A tryptophan on a helix of the S4 domain-containing protein YaaA was the landmark of the site addressed by this antibody Fv, and the loop just beyond it presented a glycine, a valine and an aspartate. All structures and binding effects described here were computed, and none was measured.

Target sequence: MKEVKISTEYIKLDQFLKWVGVCDTGVDAKHFILDGNVKVNGELELRRGRKLYPEDKVEAGGTQFLVK

Starting Fv: VH: QVQLQQWGAGLLKPSETLSLTCAVYGGSISDDPWSWIRQPPGKGLEWIGEINFNEFEMYNPSLKSRVTMSVDTSKNQFSLKVSSVTAADTAVYFCARRPFLSSIIDVWGKGTTVTVSS VL: QSVLTQPPSASGTPGQRVSISCSGSSSNIGLGSVWWYQQLPGTAPKLLIFGNNKRPSGVPDRFSGSKSGTSASLAISGLRSEDEADYYCAAFDFSLGGRVFGTGTKVTVL

Predicted structure:
């Protein structure tokens, strides 16, 4: 599990995927999310604007991240 | 435009610690993630890992146990250490920028040749 | 160590089209984007293609990229002597949790 420290109160899921460098653009992140490749806290997430707070767990395509 | 200058010890003995530093010019180290990539002689590129000023770190799993990266915001520099080197660590080492909110690595240093004696 | 496989070499005469394949898997090219880098002799790599098929500013349109399934391809049309270089594909591998580079292809202009 890869720990990702954020400097803000939260980060949106599409921004998170670009921030960790797995997607190139917001459109790429939107499609990646809508294709069912993301879980947040073990549950399928389809919303690109999902707010991620410290201690949230993101699974993107089988890679696990912990927001800190 | 962002430019990178890198330096460090070029000749090491087995078991020593490789230490490289990269200085950022024309930008702030706090703006972007920063990467290290190496290239053994006559071989391809190998991603080592990346770090940002918030201590977010991602490492190549095959190297993770030996690699430490750090950021010094006061000097606008980031660094790589590789412990317990062997001849397999002989390579040209590049520092590079991954722009914030991007997946690409777009600005590269000129490279530092590191040789580990056999 | 590389999970992305490229032919070791490719060649053409000036003006020809050369294509370079990049074979990956469902954990990398099959899920995400592909990048291509050009490395001229004695220099650092330079970004050539990102997002599978997009060119950064300053890259000529004779360079083009494509992706299908778990494989990608770089094409160089109108081959020129200055295109003689090593070319690497790259991707994020979601199983390994990191970036991977292809094995590299040396392009020779005959």
């Amino acid at each position: 599990m890869k720990e990702v420290k954020i400097s803000t109160e939260y980060i949106k899921l599409d921004q998170f995927l670009k921030w960790v460098g797995v997607c190139d653009t917001g459109v790429d992140a939107k499609h990646f999310i809508l294709d069912g490749n993301v879980k947040v806290n073990g549950e399928l997430e389809l919303r690109r604007g999902r707010k991620l707070y410290p201690e949230d767990k993101v699974e993107a395509g089988g890679t696990q991240f912990l927001v800190k | 435009q962002v430019q990178l200058q890198q330096w460090g010890a070029g000749l090491l003995k087995p078991s020593e610690t490789l230490s490289l530093t990269c200085a950022v010019y024309g930008g702030s180290i706090s703006d972007d993630p920063w990467s290290w990539i190496r290239q053994p002689p006559g071989k391809g590129l190998e991603w080592i890992g990346e770090i940002n000023f918030n201590e977010f770190e991602m490492y190549n799993p095959s190297l993770k146990s030996r690699v430490t990266m750090s950021v010094d915001t006061s000097k606008n520099q980031f660094s790589l250490k590789v412990s317990s080197v062997t001849a397999a660590d002989t390579a040209v080492y590049f520092c590079a920028r991954r722009p914030f909110l991007s997946s690409i690595i777009d600005v590269w240093g000129k490279g530092t040749t590191v040789t580990v004696s056999s | 160590q590389s999970v992305l496989t490229q032919p070791p070499s490719a060649s053409g005469t000036p003006g020809q089209r050369v294509s370079i394949s990049c074979s990956g898997s469902s954990s990398n090219i099959g899920l995400g984007s592909v990048w291509w880098y050009q490395q001229l002799p004695g220099t650092a790599p330079k970004l050539l293609i990102f997002g599978n098929n997009k060119r950064p500013s300053g890259v000529p349109d004779r360079f083009s990229g494509s992706k299908s399934g778990t494989s990608a391809s770089l094409a160089i049309s109108g081959l020129r002597s200055e295109d003689e270089a090593d070319y690497y594909c790259a991707a994020f591998d979601f199983s390994l949790g990191g970036r991977v580079f292809g094995t590299g292809t040396k392009v020779t202009v005959l």

Heavy- and light-chain residues carry the prefixes H: and L:, target residues have no prefix, and numbering is sequential along each chain. Each variant made one swap in the parent sequence, meaning the best design up to that point.

## Variant 1: L:R99Y

The swap L:R99Y replaced a CDR-L3 arginine that hydrogen-bonded to the backbone of G21. The variant scored far below the parent sequence and was dropped. No reliable pose was obtained, but tyrosine probably could not reproduce the reach and geometry with which arginine donates hydrogen bonds to a backbone carbonyl.

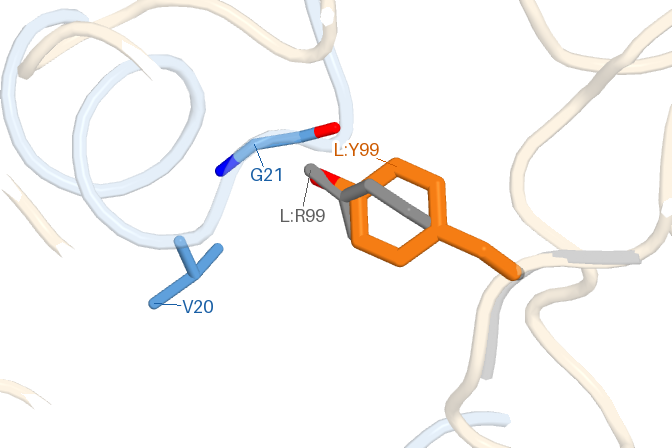
L:R99Y laid onto the parent pose near V20 and G21, with the old side chain gray, the new one orange and target residues blue. Only one of the repeated predictions is pictured each time, with dashes for its possible hydrogen bonds; a bond that most other predictions lack is treated as absent in the text.

## Variant 2: L:F92S

In CDR-L3, L:F92S put serine in place of a ring that rested against V22. This design scored far below the parent sequence and was set aside. Its placement on the target was uncertain; a small polar side chain presumably left the valine without its hydrophobic partner.

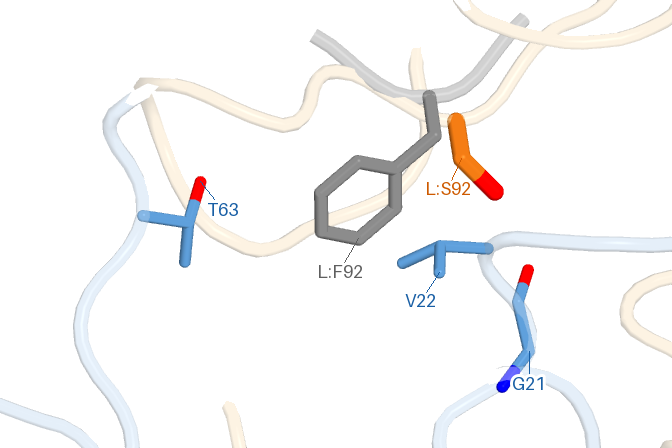
L:F92S laid onto the parent pose near G21, V22 and T63.

## Variant 3: L:F94H

L:F94H altered a CDR-L3 phenylalanine that lay among V22, F32, A60 and G61 and hydrogen-bonded through its backbone to T63. Scoring far below the parent sequence, the variant was discarded. The complex could not be modelled with confidence. Histidine is also a flat ring, but its smaller size and greater polarity likely matched this nonpolar pocket poorly.

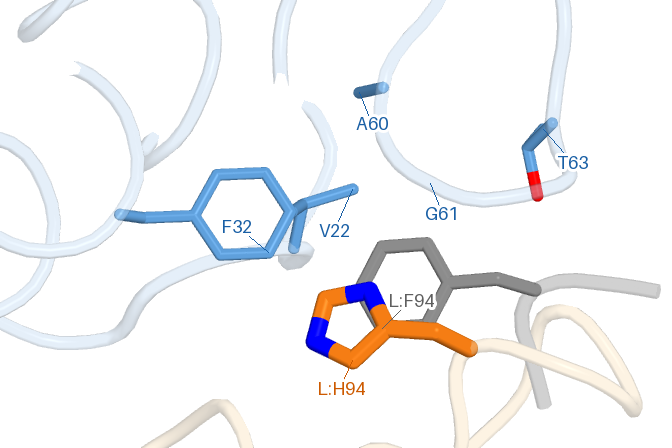
L:F94H with V22, F32, A60, G61 and T63.

## Variant 4: H:F56I

The CDR-H2 phenylalanine changed by H:F56I contacted V4, W19 and V20. Isoleucine scored far below the parent sequence and was not kept. No dependable pose emerged. Hydrophobicity alone was apparently insufficient, perhaps because a shorter, branched side chain could not span the target's strand and helix.

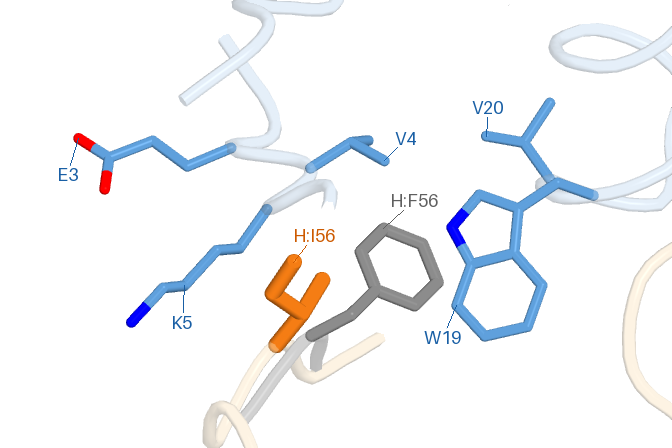
H:F56I with E3, V4, K5, W19 and V20.

## Variant 5: H:F100A

H:F100A trimmed a CDR-H3 phenylalanine that leaned on W19 down to alanine. The variant scored above the parent sequence and took its place. Alanine still touched W19, suggesting that a methyl group sufficed here and that the ring may have crowded the tryptophan.

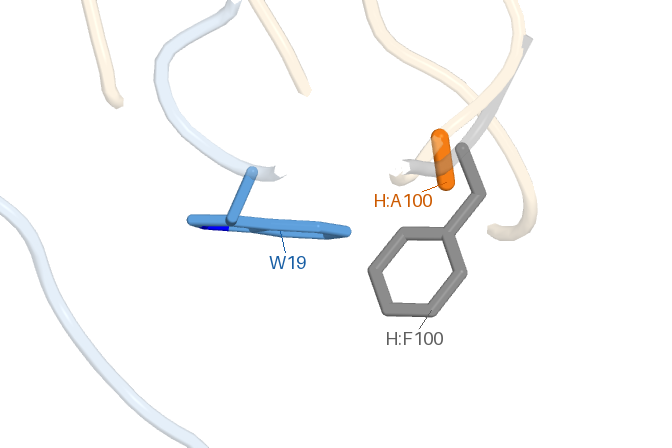
H:F100A beside W19.

## Variant 6: H:S103G

Also in CDR-H3, H:S103G removed a serine side chain that touched G21 and D24 and hydrogen-bonded to the latter. The result scored above the parent sequence and was carried forward. Glycine bonded to D24 through its backbone, while the aspartate gained a hydrogen bond from H:S102 and packing from L:W35. A more compact, flexible loop may have settled better around the carboxylate.

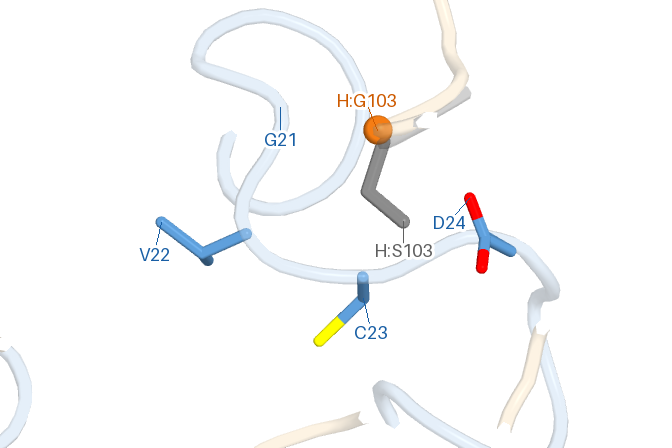
H:S103G with G21, V22, C23 and D24.

## Variant 7: H:R98I

H:R98I exchanged a CDR-H3 arginine that hydrogen-bonded to the W19 backbone and lay against G21. It scored far below the parent sequence, so arginine stayed. The binding mode was unresolved, but the inability of an isoleucine side chain to donate a hydrogen bond was a plausible cause.

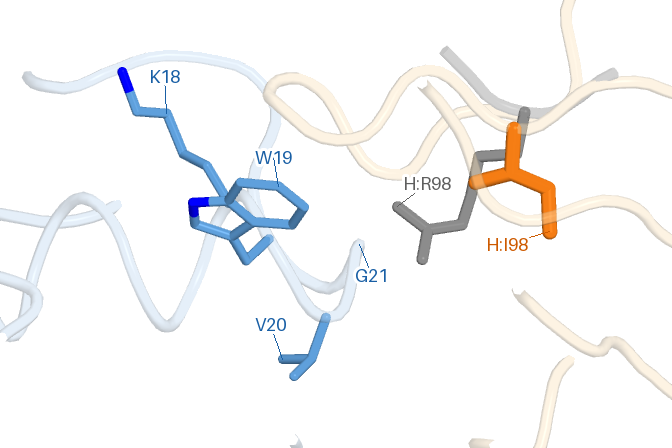
H:R98I laid onto the parent pose near K18, W19, V20 and G21.

## Variant 8: H:I104N

The CDR-H3 isoleucine replaced in H:I104N only grazed D24. This variant scored below the parent sequence and was dropped. Asparagine made equally marginal contact, and the hydrogen bond from H:S102 to D24 disappeared. The effect may have been indirect, with isoleucine helping to hold the loop in shape.

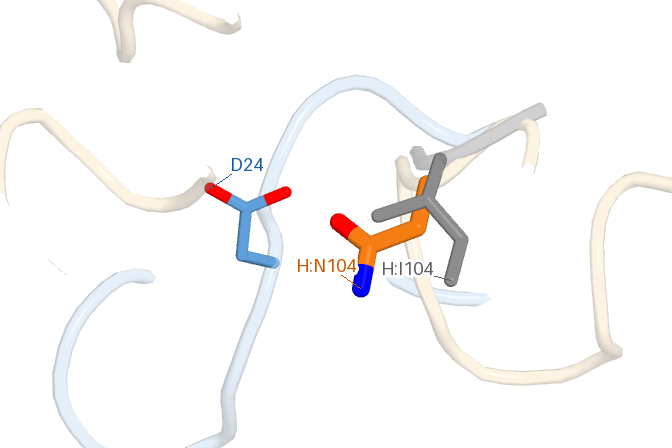
H:I104N beside D24.

## Variant 9: H:M58Y

H:M58Y introduced tyrosine where a CDR-H2 methionine lay against K2. The design scored below the parent sequence, which was retained. Tyrosine kept the K2 contact and also reached F65, but H:S102 lost its bond to D24. The rigid ring possibly shifted the Fv enough to offset any benefit from the added packing.

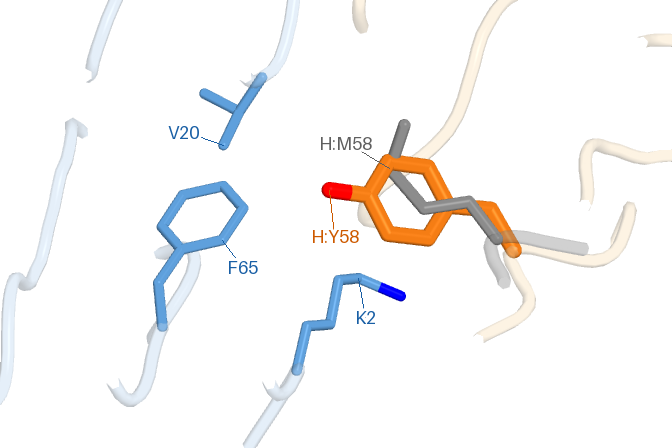
H:M58Y with K2, V20 and F65.

## Variant 10: L:F94W

L:F94W enlarged the CDR-L3 residue that sat among V22, F32, A60 and G61 and made backbone hydrogen bonds to T63. Tryptophan scored far below the parent sequence and was rejected. It gave no trustworthy pose. Together with the histidine result, this suggested a pocket matched to phenylalanine in both size and nonpolar character.

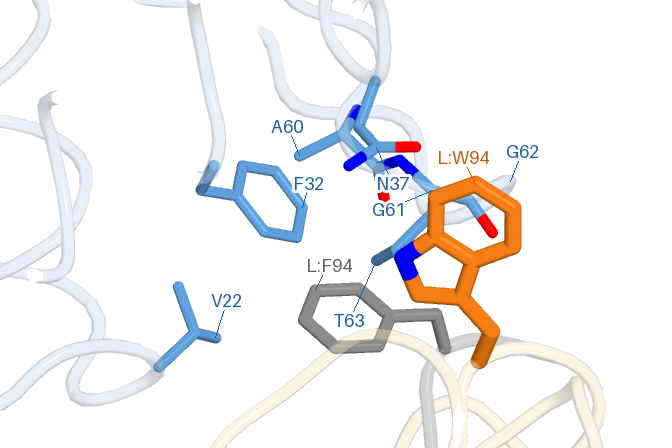
L:F94W laid onto the parent pose near V22, F32, A60, G61 and T63.

## Variant 11: L:G97E

L:G97E added an acidic side chain to a CDR-L3 glycine whose backbone hydrogen-bonded to K2. The variant scored far below the parent sequence and went no further. Although glutamate can pair with lysine, no convincing complex was predicted. The loop may have needed glycine's small size or its unusual backbone angles.

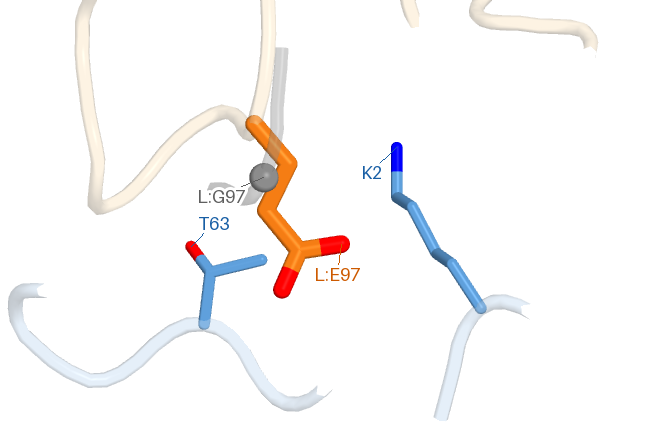
L:G97E with K2 and T63.

## Variant 12: H:P33F

In CDR-H1, H:P33F replaced a proline that had no consistent contact with the target. Phenylalanine scored above the parent sequence and was adopted. The new ring packed against W19, and H:R98 gained a hydrogen bond to the V20 backbone, although L:G97 lost its bond to K2. Fuller burial of the tryptophan probably outweighed that loss.

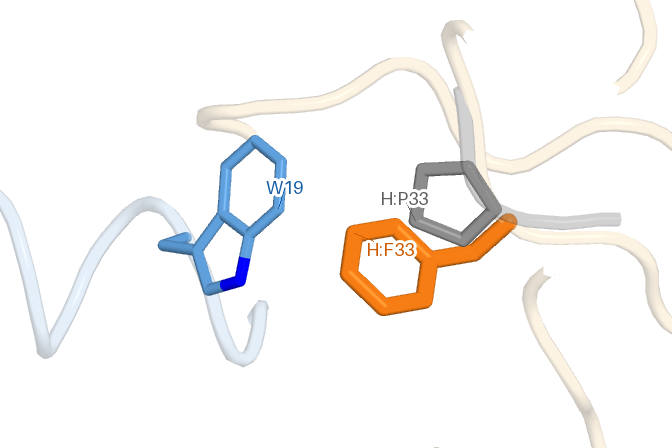
H:P33F beside W19.

## Variant 13: L:K54V

L:K54V removed a CDR-L2 lysine that touched T25 and formed a salt bridge with D28. The swap scored far below the parent sequence and was not retained. Valine made no lasting target contact. H:F56 gained packing against V20, but the hydrogen bonds from H:R98 to V20 and H:S102 to D24 were lost, as was the contact of L:F92 with T63. The charge pair seemed to steady the wider interface.

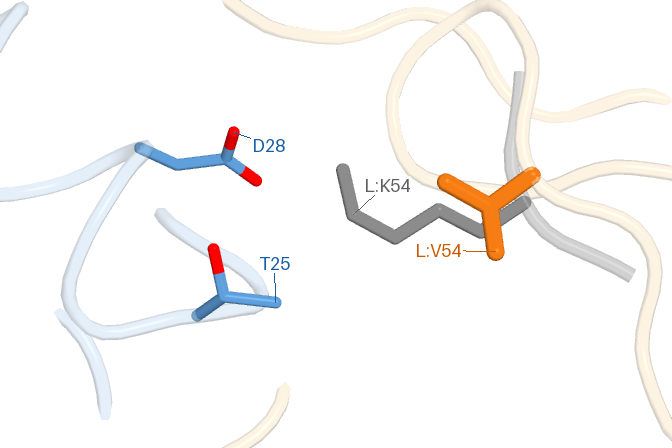
L:K54V with T25 and D28.

## Variant 14: H:R98N

H:R98N substituted asparagine for the CDR-H3 arginine, which by then bonded to the backbones of W19 and V20 and touched G21. This design scored far below the parent sequence and was discarded. Its pose remained uncertain. Since neither a nonpolar nor a short polar replacement served, arginine's length and charged hydrogen-bonding tip were likely what mattered.

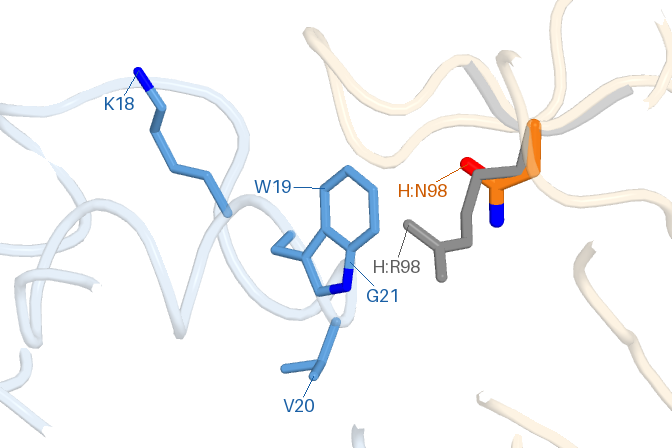
H:R98N laid onto the parent pose near K18, W19, V20 and G21.

## Variant 15: L:L31I

L:L31I converted a CDR-L1 leucine that contacted G61 into its isomer. Scoring above the parent sequence, the variant replaced it. Isoleucine packed against F32 and N37 instead. Elsewhere, H:F56 gained contact with V20 and L:G97 recovered its bond to K2, while H:R98 lost its bond to V20. Branching nearer the backbone may have directed the side chain toward a broader surface than glycine offered.

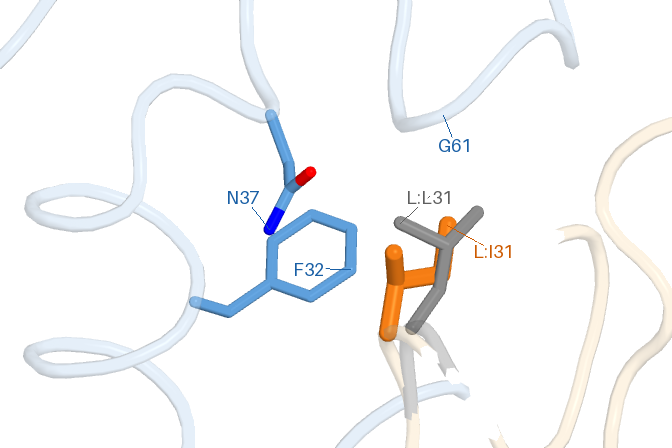
L:L31I with F32, N37 and G61.

## The resulting interface

The best design overall combined H:P33F, H:F100A, H:S103G and L:L31I. It scored far above the starting Fv, and its interface was predicted with confidence.

Final Fv: VH: QVQLQQWGAGLLKPSETLSLTCAVYGGSISDDFWSWIRQPPGKGLEWIGEINFNEFEMYNPSLKSRVTMSVDTSKNQFSLKVSSVTAADTAVYFCARRPALSGIIDVWGKGTTVTVSS VL: QSVLTQPPSASGTPGQRVSISCSGSSSNIGIGSVWWYQQLPGTAPKLLIFGNNKRPSGVPDRFSGSKSGTSASLAISGLRSEDEADYYCAAFDFSLGGRVFGTGTKVTVL

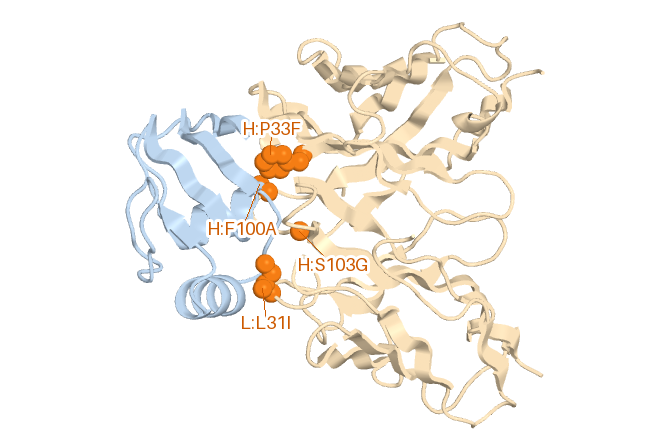
The whole final complex, with the target pale blue, the binder pale orange and side chains that differ from the start as orange spheres.

The predictions favored a close hydrophobic fit around W19, with a ring at H:F33 and a small side chain at H:A100, alongside the untested H:L101. They also favored phenylalanine at three other positions: H:F56 against V4 and V20, L:F92 against V22 and T63, and L:F94 among V22, F32, A60 and G61. A branched aliphatic residue at L:I31 extended this packing to N37.

For polar contacts, the models preferred long basic side chains, with H:R98 and L:R99 reaching the backbones of W19 and G21 and L:K54 pairing with D28. D24 was best served by a cluster of hydrogen bonds from H:S102, L:W35 and the backbones of H:G103, H:I104 and L:G51. Glycine suited both H:G103 and L:G97, where the main chain made the contact.

The changes predicted to weaken binding, and so best avoided, were removing those basic residues, altering the size or polarity of the three anchoring phenylalanines, and placing glutamate at L:G97. A polar swap at H:I104 or an aromatic one at H:M58 carried a smaller but clear predicted cost.